# Nanobody recognition of a RelE/ParE family toxin

A phenylalanine on a strand near the N-terminus is the landmark of this site, with helices alongside that carry both hydrophobic and polar side chains. The target is a type II toxin-antitoxin system RelE/ParE family toxin from Deinococcus, possibly just one domain of it, and the binder is a nanobody. All structures here are modeled, so every effect on binding is a prediction rather than a measurement.

Target sequence: MPTHTIAFDPGAQADLNKLDPTTRTQIDKALVRLASNPNLGKPLKKPLAGLYSLHAARKRYRIVYDIDTASATITVLAIGARQSGKRSDPYATTRRRA

Starting nanobody: QVQLVESGGGLVQAGGSLRLSCGASGTDFYFNTMGWYRQASGKQRELVASIFLSVLTNYADSVKGRFTISRDNAKNTVYLQMNSLKPEDTAVYYCKATAHIRPDSYDYWGQGTQVTVSS

This is the structural model for those sequences.
Amino acid sequence: MPTHTIAFDPGAQADLNKLDPTTRTQIDKALVRLASNPNLGKPLKKPLAGLYSLHAARKRYRIVYDIDTASATITVLAIGARQSGKRSDPYATTRRRA
Amino acid sequence: QVQLVESGGGLVQAGGSLRLSCGASGTDFYFNTMGWYRQASGKQRELVASIFLSVLTNYADSVKGRFTISRDNAKNTVYLQMNSLKPEDTAVYYCKATAHIRPDSYDYWGQGTQVTVSS
């Protein structure tokens, strides 16, 4: 049984709408695991301190999220390809501040 | 605005099957929990089944093993396959959508479809 509700910021909604169905299915599976164990991801450091990242889709993607323990809610902030040197990770930070 | 339209209800003999459909418009369907609720005459509306992210399902104990919820995101449609129907399954069945997109958190309901199971 899940212990947390999953919610999506508008940026994460946009990120997911760009993905093909096969990749979306892999992301869905990661989100289900996260809903039952919010600490599966790793805490991020500055400038994203306080947020978490979980690898998904055979480590091709990262899911950036926060945890609100009081409301038992995980908010997905961004989903991006895990490619070194790309702006996808800083994009998650920008989406959070928007 | 969100609109939910149920179909597929009717009269069926005990042991029979029905498939309910609920078409959604005016919402980004993928991000919704979709659910089926039912209300028998004189009783409160109760959850029958819900589905989130195509794989996270929940069922009332009374329907486990007999009913299956599924969704087709390309058609913005959620289904309830009801097998091995019993007279106690007789109710109006309602489709519900709950949005999971911040800042919006809204529940939407369909108008309902009658299912009657004769003995």
């Amino acid at each position: 049984m899940p212990t947390h509700t999953i919610a999506f910021d508008p940026g994460a909604q946009a990120d997911l709408n760009k993905l093909d169905p096969t990749t979306r299915t892999q992301i869905d599976k990661a989100l289900v695991r996260l809903a039952s164990n919010p600490n599966l991801g790793k805490p991020l450091k500055k400038p994203l301190a306080g947020l978490y990242s979980l690898h998904a889709a055979r480590k091709r993607y990262r899911i950036v999220y926060d945890i609100d323990t009081a409301s038992a809610t995980i908010t997905v902030l961004a989903i991006g390809a895990r490619q070194s040197g790309k702006r996808s990770d800083p994009y998650a930070t920008t989406r959070r501040r928007a | 605005q969100v609109q939910l339209v149920e179909s597929g209800g009717g009269l069926v003999q005990a042991g029979g099957s029905l498939r309910l459909s609920c078409g959604a418009s005016g919402t980004d369907f993928y991000f919704n929990t979709m659910g089926w609720y039912r209300q028998a005459s004189g009783k409160q509306r109760e959850l029958v089944a819900s589905i989130f992210l195509s794989v996270l399902t929940n069922y009332a104990d009374s329907v486990k093993g007999r009913f299956t919820i599924s969704r087709d995101n390309a058609k913005n449609t959620v289904y309830l396959q009801m097998n091995s129907l019993k007279p106690e399954d007789t109710a109006v069945y309602y489709c519900k959508a709950t949005a999971h997109i911040r800042p919006d958190s809204y529940d939407y309901w369909g108008q309902g479809t009658q299912v009657t199971v004769s003995s």

Numbering runs sequentially along each chain, without an antibody scheme. Each trial is compared with the parent sequence, the best design up to that point. The starting nanobody has no reliably modeled position on the target.

## The CDR2 and CDR3 loops

H100K, in CDR3, is predicted to leave binding about the same. Neither the histidine nor the lysine version settles into a dependable pose, so there are no contacts to compare. The parent sequence stands.

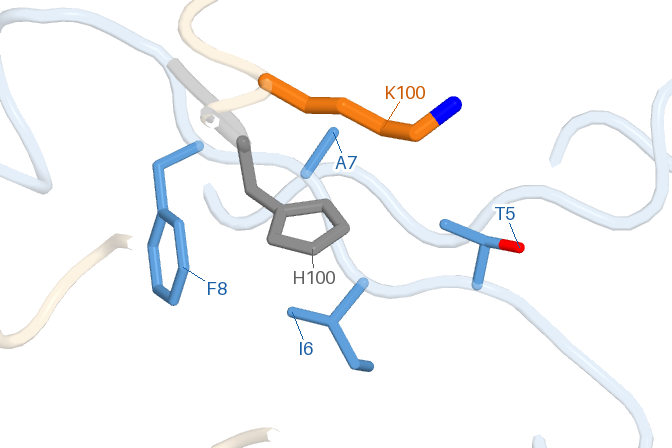
H100K beside target T5, I6, A7 and F8, with the old side chain gray, the new one orange and target residues blue. The close-ups each come from a single predicted structure, whose polar contacts are dashed; the text counts only contacts that most of the models share.

L53H, in CDR2, ranks lower and is set aside. It trades an aliphatic side chain for a polar ring, but with both poses uncertain, no particular contact can be blamed.

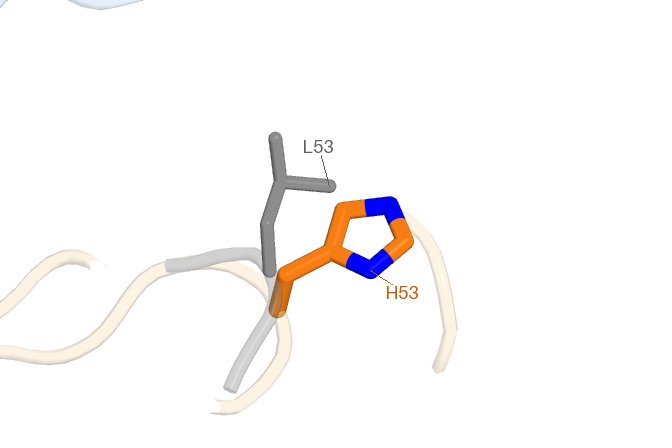
L53H, with the old binder overlaid on the new pose and no target residue near enough to draw.

D104T, in CDR3, is expected to help and enters the parent sequence. The nanobody now has a defined pose, although T104 makes no consistent contact with the target. The benefit may be indirect, through the loop's shape or the removal of a negative charge.

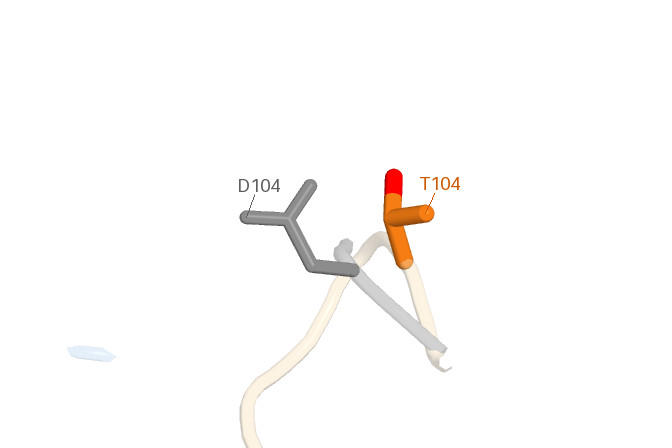
D104T, with no target residue near enough to draw.

## Along the target's first strand

F52L, in CDR2, is predicted to bind worse. Binder F52 rests against target I6 and F8, whereas the leucine version has no trustworthy pose. Leucine is also hydrophobic, so the ring's size and flat face probably matter, and F52 stays.

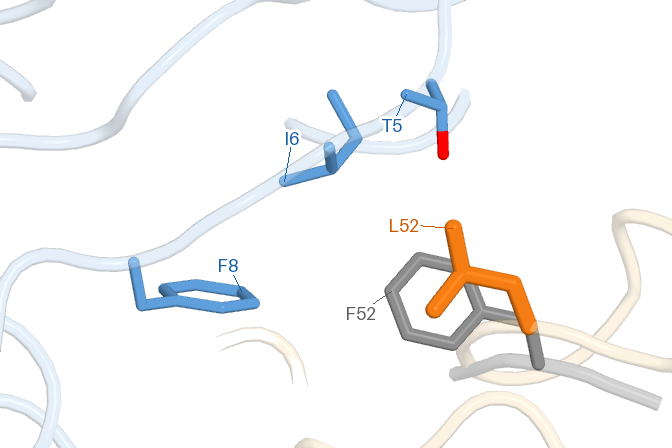
F52L near target T5, I6 and F8.

H100N is predicted to stabilize the complex greatly and is carried forward. Histidine and asparagine both make a main-chain hydrogen bond to the backbone of target F8, and the only other change is that binder R102 stops touching target A7. The contacts do not explain the gain, though a smaller side chain may sit more easily beside the strand.

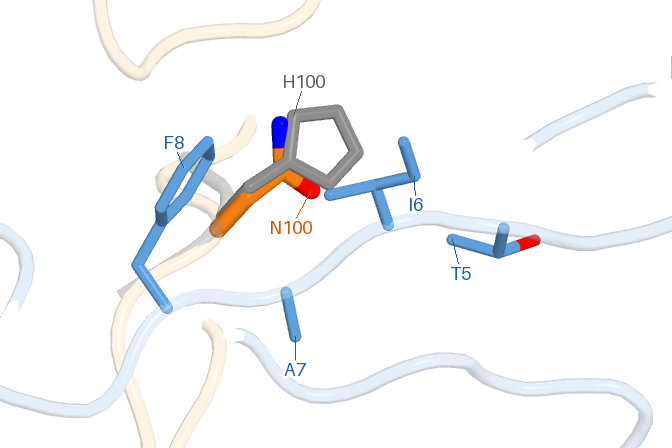
H100N beside target T5, I6, A7 and F8.

## The helix bearing target L31 and V32

L53W ranks far lower. Binder L53 lies against target L31, and with tryptophan the pose becomes unreliable. The large double ring may not fit a space that suits leucine, which is retained.

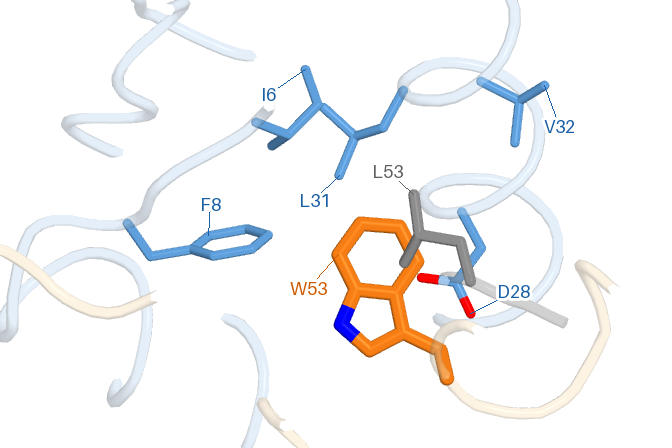
L53W among target I6, F8, D28, L31 and V32.

L56F, also in CDR2, is expected to hurt badly and is dropped. Leucine touches target V32, while phenylalanine also reaches target P2 and A35. However, the salt bridge from binder R102 to target D9 disappears, suggesting that making room for the ring disturbs a distant part of the interface.

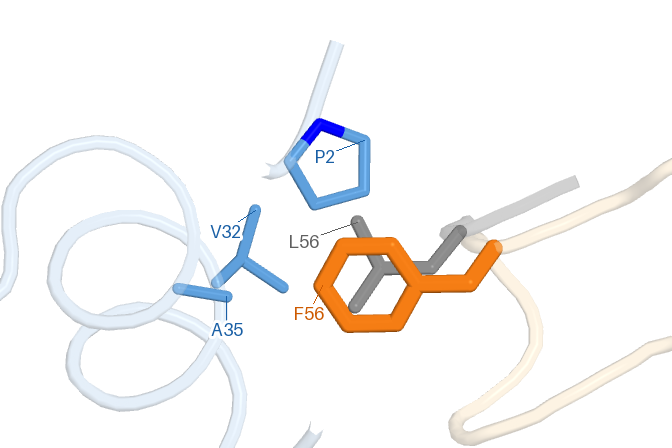
L56F with target P2, V32 and A35.

With L53F, the nanobody is predicted to bind worse. The ring keeps leucine's contact with target L31 and adds target F8 and D28, but binder F52 loses its hold on F8. The neighboring rings may compete for space, and the parent sequence keeps L53.

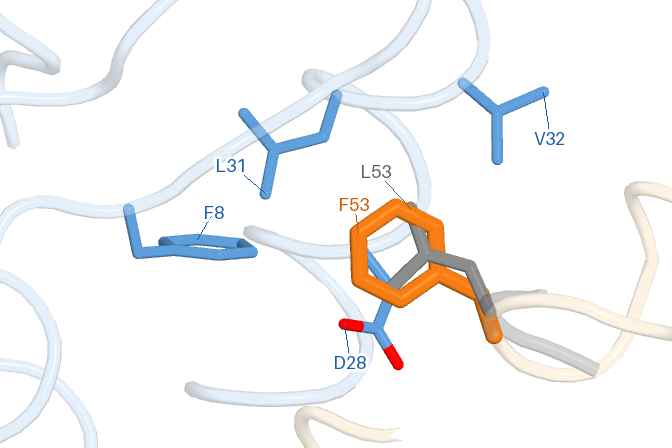
L53F among target F8, D28, L31 and V32.

## CDR1 and CDR2 across the helices

Y30N, in CDR1, is predicted to destabilize the complex and is not kept. Tyrosine lies against target R24 and D28 and hydrogen-bonds to the latter. Asparagine still touches R24, hydrogen-bonding to it and making a backbone bond with target Q13, but it leaves target D28 and the pose shifts.

In that new position, binder F29 meets target Q13 and binder N32 bonds to the backbone of target I6. Binder D28 trades its earlier bonds with target Q13 and N17 for a backbone bond to N17, and binder F31 comes off target F8. These replacements apparently fail to make up for a ring that offers both packing and a hydroxyl.

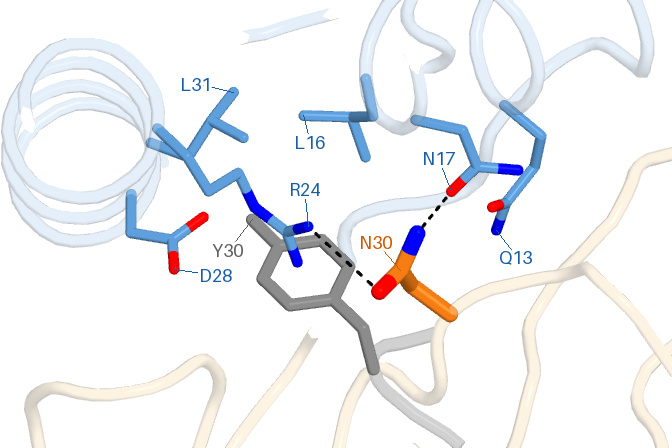
Y30N with target Q13, L16, N17, R24, D28 and L31.

V55Q, in CDR2, ranks far higher and joins the parent sequence. Glutamine contacts target V32 just as valine does, and the differences lie elsewhere. Binder S54 gains backbone and side-chain hydrogen bonds with target D28, binder Y30 moves from target R24 to L16, and binder F52 releases target F8. A plausible reading is that glutamine, unbranched near the backbone, lets CDR2 settle better against the helix.

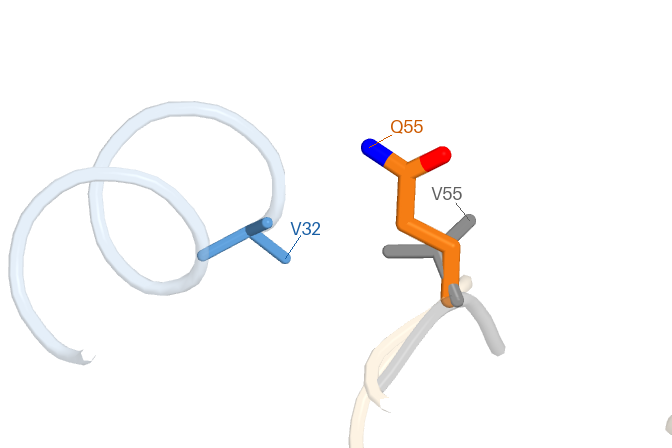
V55Q beside target V32.

D28S, in the binder's CDR1, is expected to hurt. Aspartate hydrogen-bonds to both target Q13 and N17, while serine keeps only Q13. The longer, branched carboxylate seems better able to span these amides, so it stays.

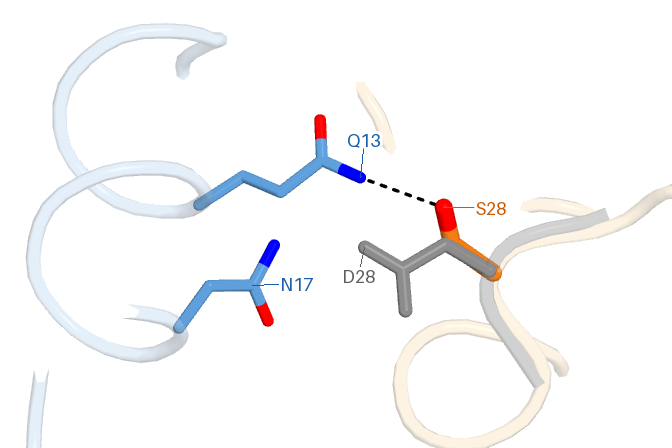
Binder edit D28S facing target Q13 and N17.

I101N, in CDR3, is predicted to bind much worse and is discarded. Isoleucine nestles against target F8, P10 and Q13. Asparagine gives up that packing for a hydrogen bond to Q13, while binder L53 picks up contact with F8. A polar bond is probably poor compensation for covering the phenylalanine and proline rings.

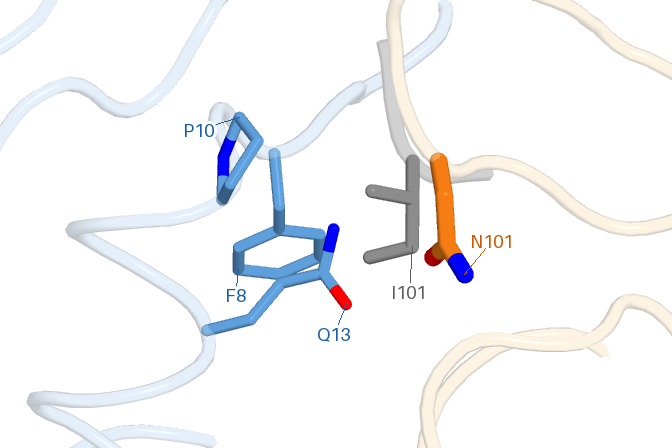
I101N with target F8, P10 and Q13.

## Around target D28

S54K, in CDR2, is predicted to destabilize the complex severely. Serine's hydrogen bonds with target D28 vanish, and lysine finds no lasting partner despite its complementary charge. Binder L53 loses target V32, binder Y30 slips from target L16 back to R24, and binder F52 returns to target F8. The position appears to need a short hydrogen-bonding group, and S54 remains.

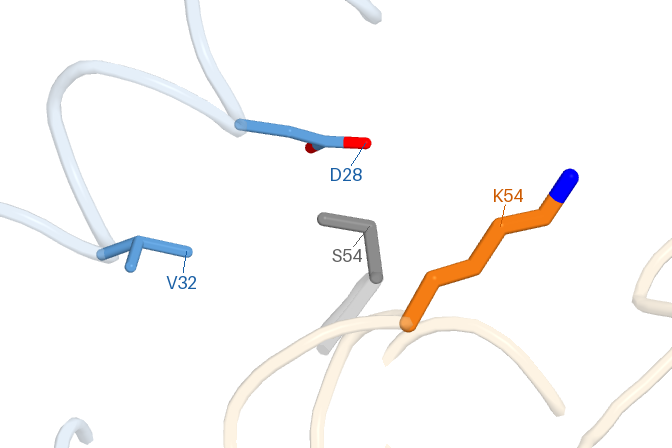
S54K near target D28 and V32.

L53H, tried now in a parent sequence with a defined pose, ranks far lower. Leucine covers target L31 and V32, whereas histidine turns to touch and hydrogen-bond with target D28. Binder S54 loses its backbone bond to that aspartate, and binder Y30 gives up packing on it while gaining target R24. Like tryptophan and phenylalanine, this ring seems to fit less well than leucine, which is again kept.

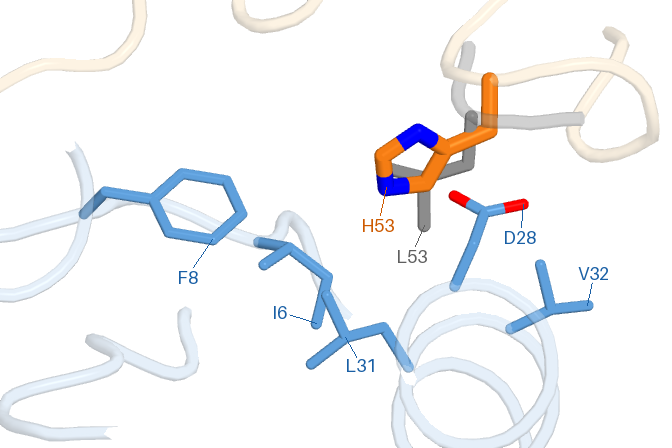
L53H among target I6, F8, D28, L31 and V32.

## CDR3 beside target F8 and D9

N100K is predicted to bind much worse, so N100 stays. The backbone bond to target F8 survives, lysine adds packing on target T5 and A7, and binder R102 gains a salt bridge with target D66. These additions do not account for the decline. Both lysine and histidine rank well below asparagine once a pose is defined, which hints at a preference for a compact, neutral residue.

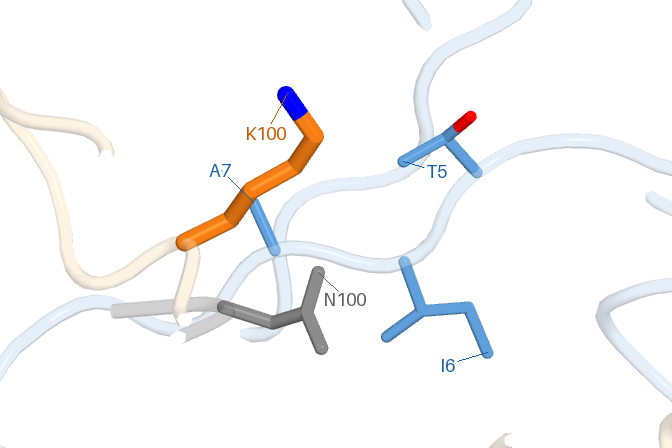
N100K beside target T5, I6 and A7.

R102G is expected to hurt greatly and is not adopted. Glycine preserves the main-chain bond with target F8 but loses arginine's salt bridge to target D9 and its packing on target T75. Those losses, perhaps with added loop flexibility, are the likely cause.

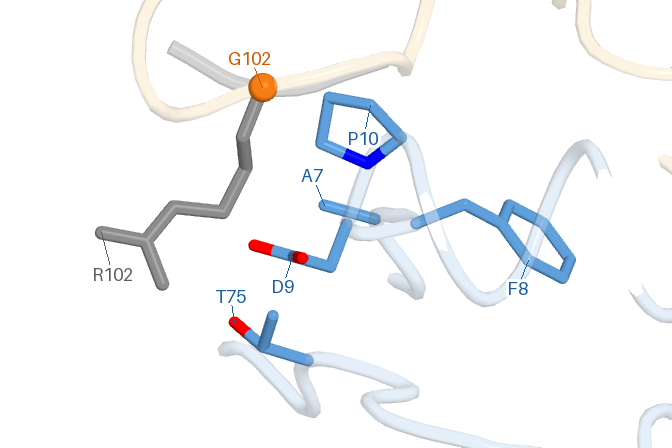
R102G with target A7, F8, D9, P10 and T75.

## The assembled interface

The best design carries V55Q+H100N+D104T. It has a confidently modeled interface and is predicted to bind far better than the starting nanobody.

Final nanobody: QVQLVESGGGLVQAGGSLRLSCGASGTDFYFNTMGWYRQASGKQRELVASIFLSQLTNYADSVKGRFTISRDNAKNTVYLQMNSLKPEDTAVYYCKATANIRPTSYDYWGQGTQVTVSS

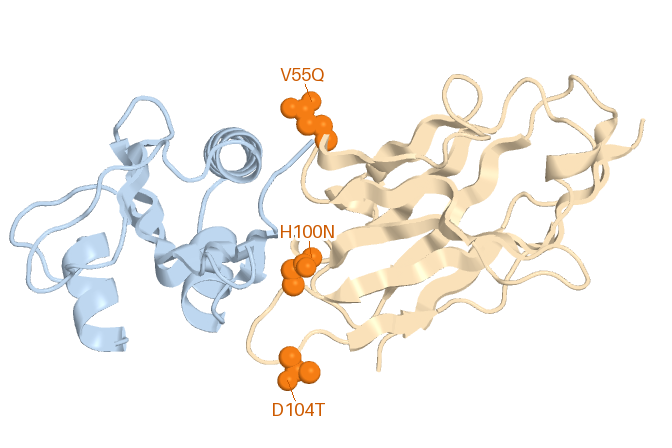
The whole final complex, with the target pale blue, the binder pale orange and side chains that differ from the start as orange spheres.

The predictions favor a CDR3 that hydrogen-bonds to the backbone of target F8 through binder positions 100 and 102. They prefer a compact amide at 100, a hydrophobic isoleucine at 101 over target F8 and P10, and arginine at 102 to pair with target D9. Threonine is favored over aspartate at 104, without steady contact.

In CDR2, the favored pattern is an aromatic F52 on target I6, aliphatic L53 on target L31 and V32, and a small S54 bonded to target D28, with Q55 and L56 against target V32. In CDR1, binder D28 bridges target Q13 and N17, Y30 lies on target L16 and D28, and F31, never varied here, covers target F8, Q13 and L16.

The models argue against rings at binder positions 53 and 56, lysine at 54 or 100, a polar residue at 101, and smaller side chains at 28, 30, 52 and 102. Above all, they favor residues that let all the loops seat together, since new contacts at one position often come with losses at another.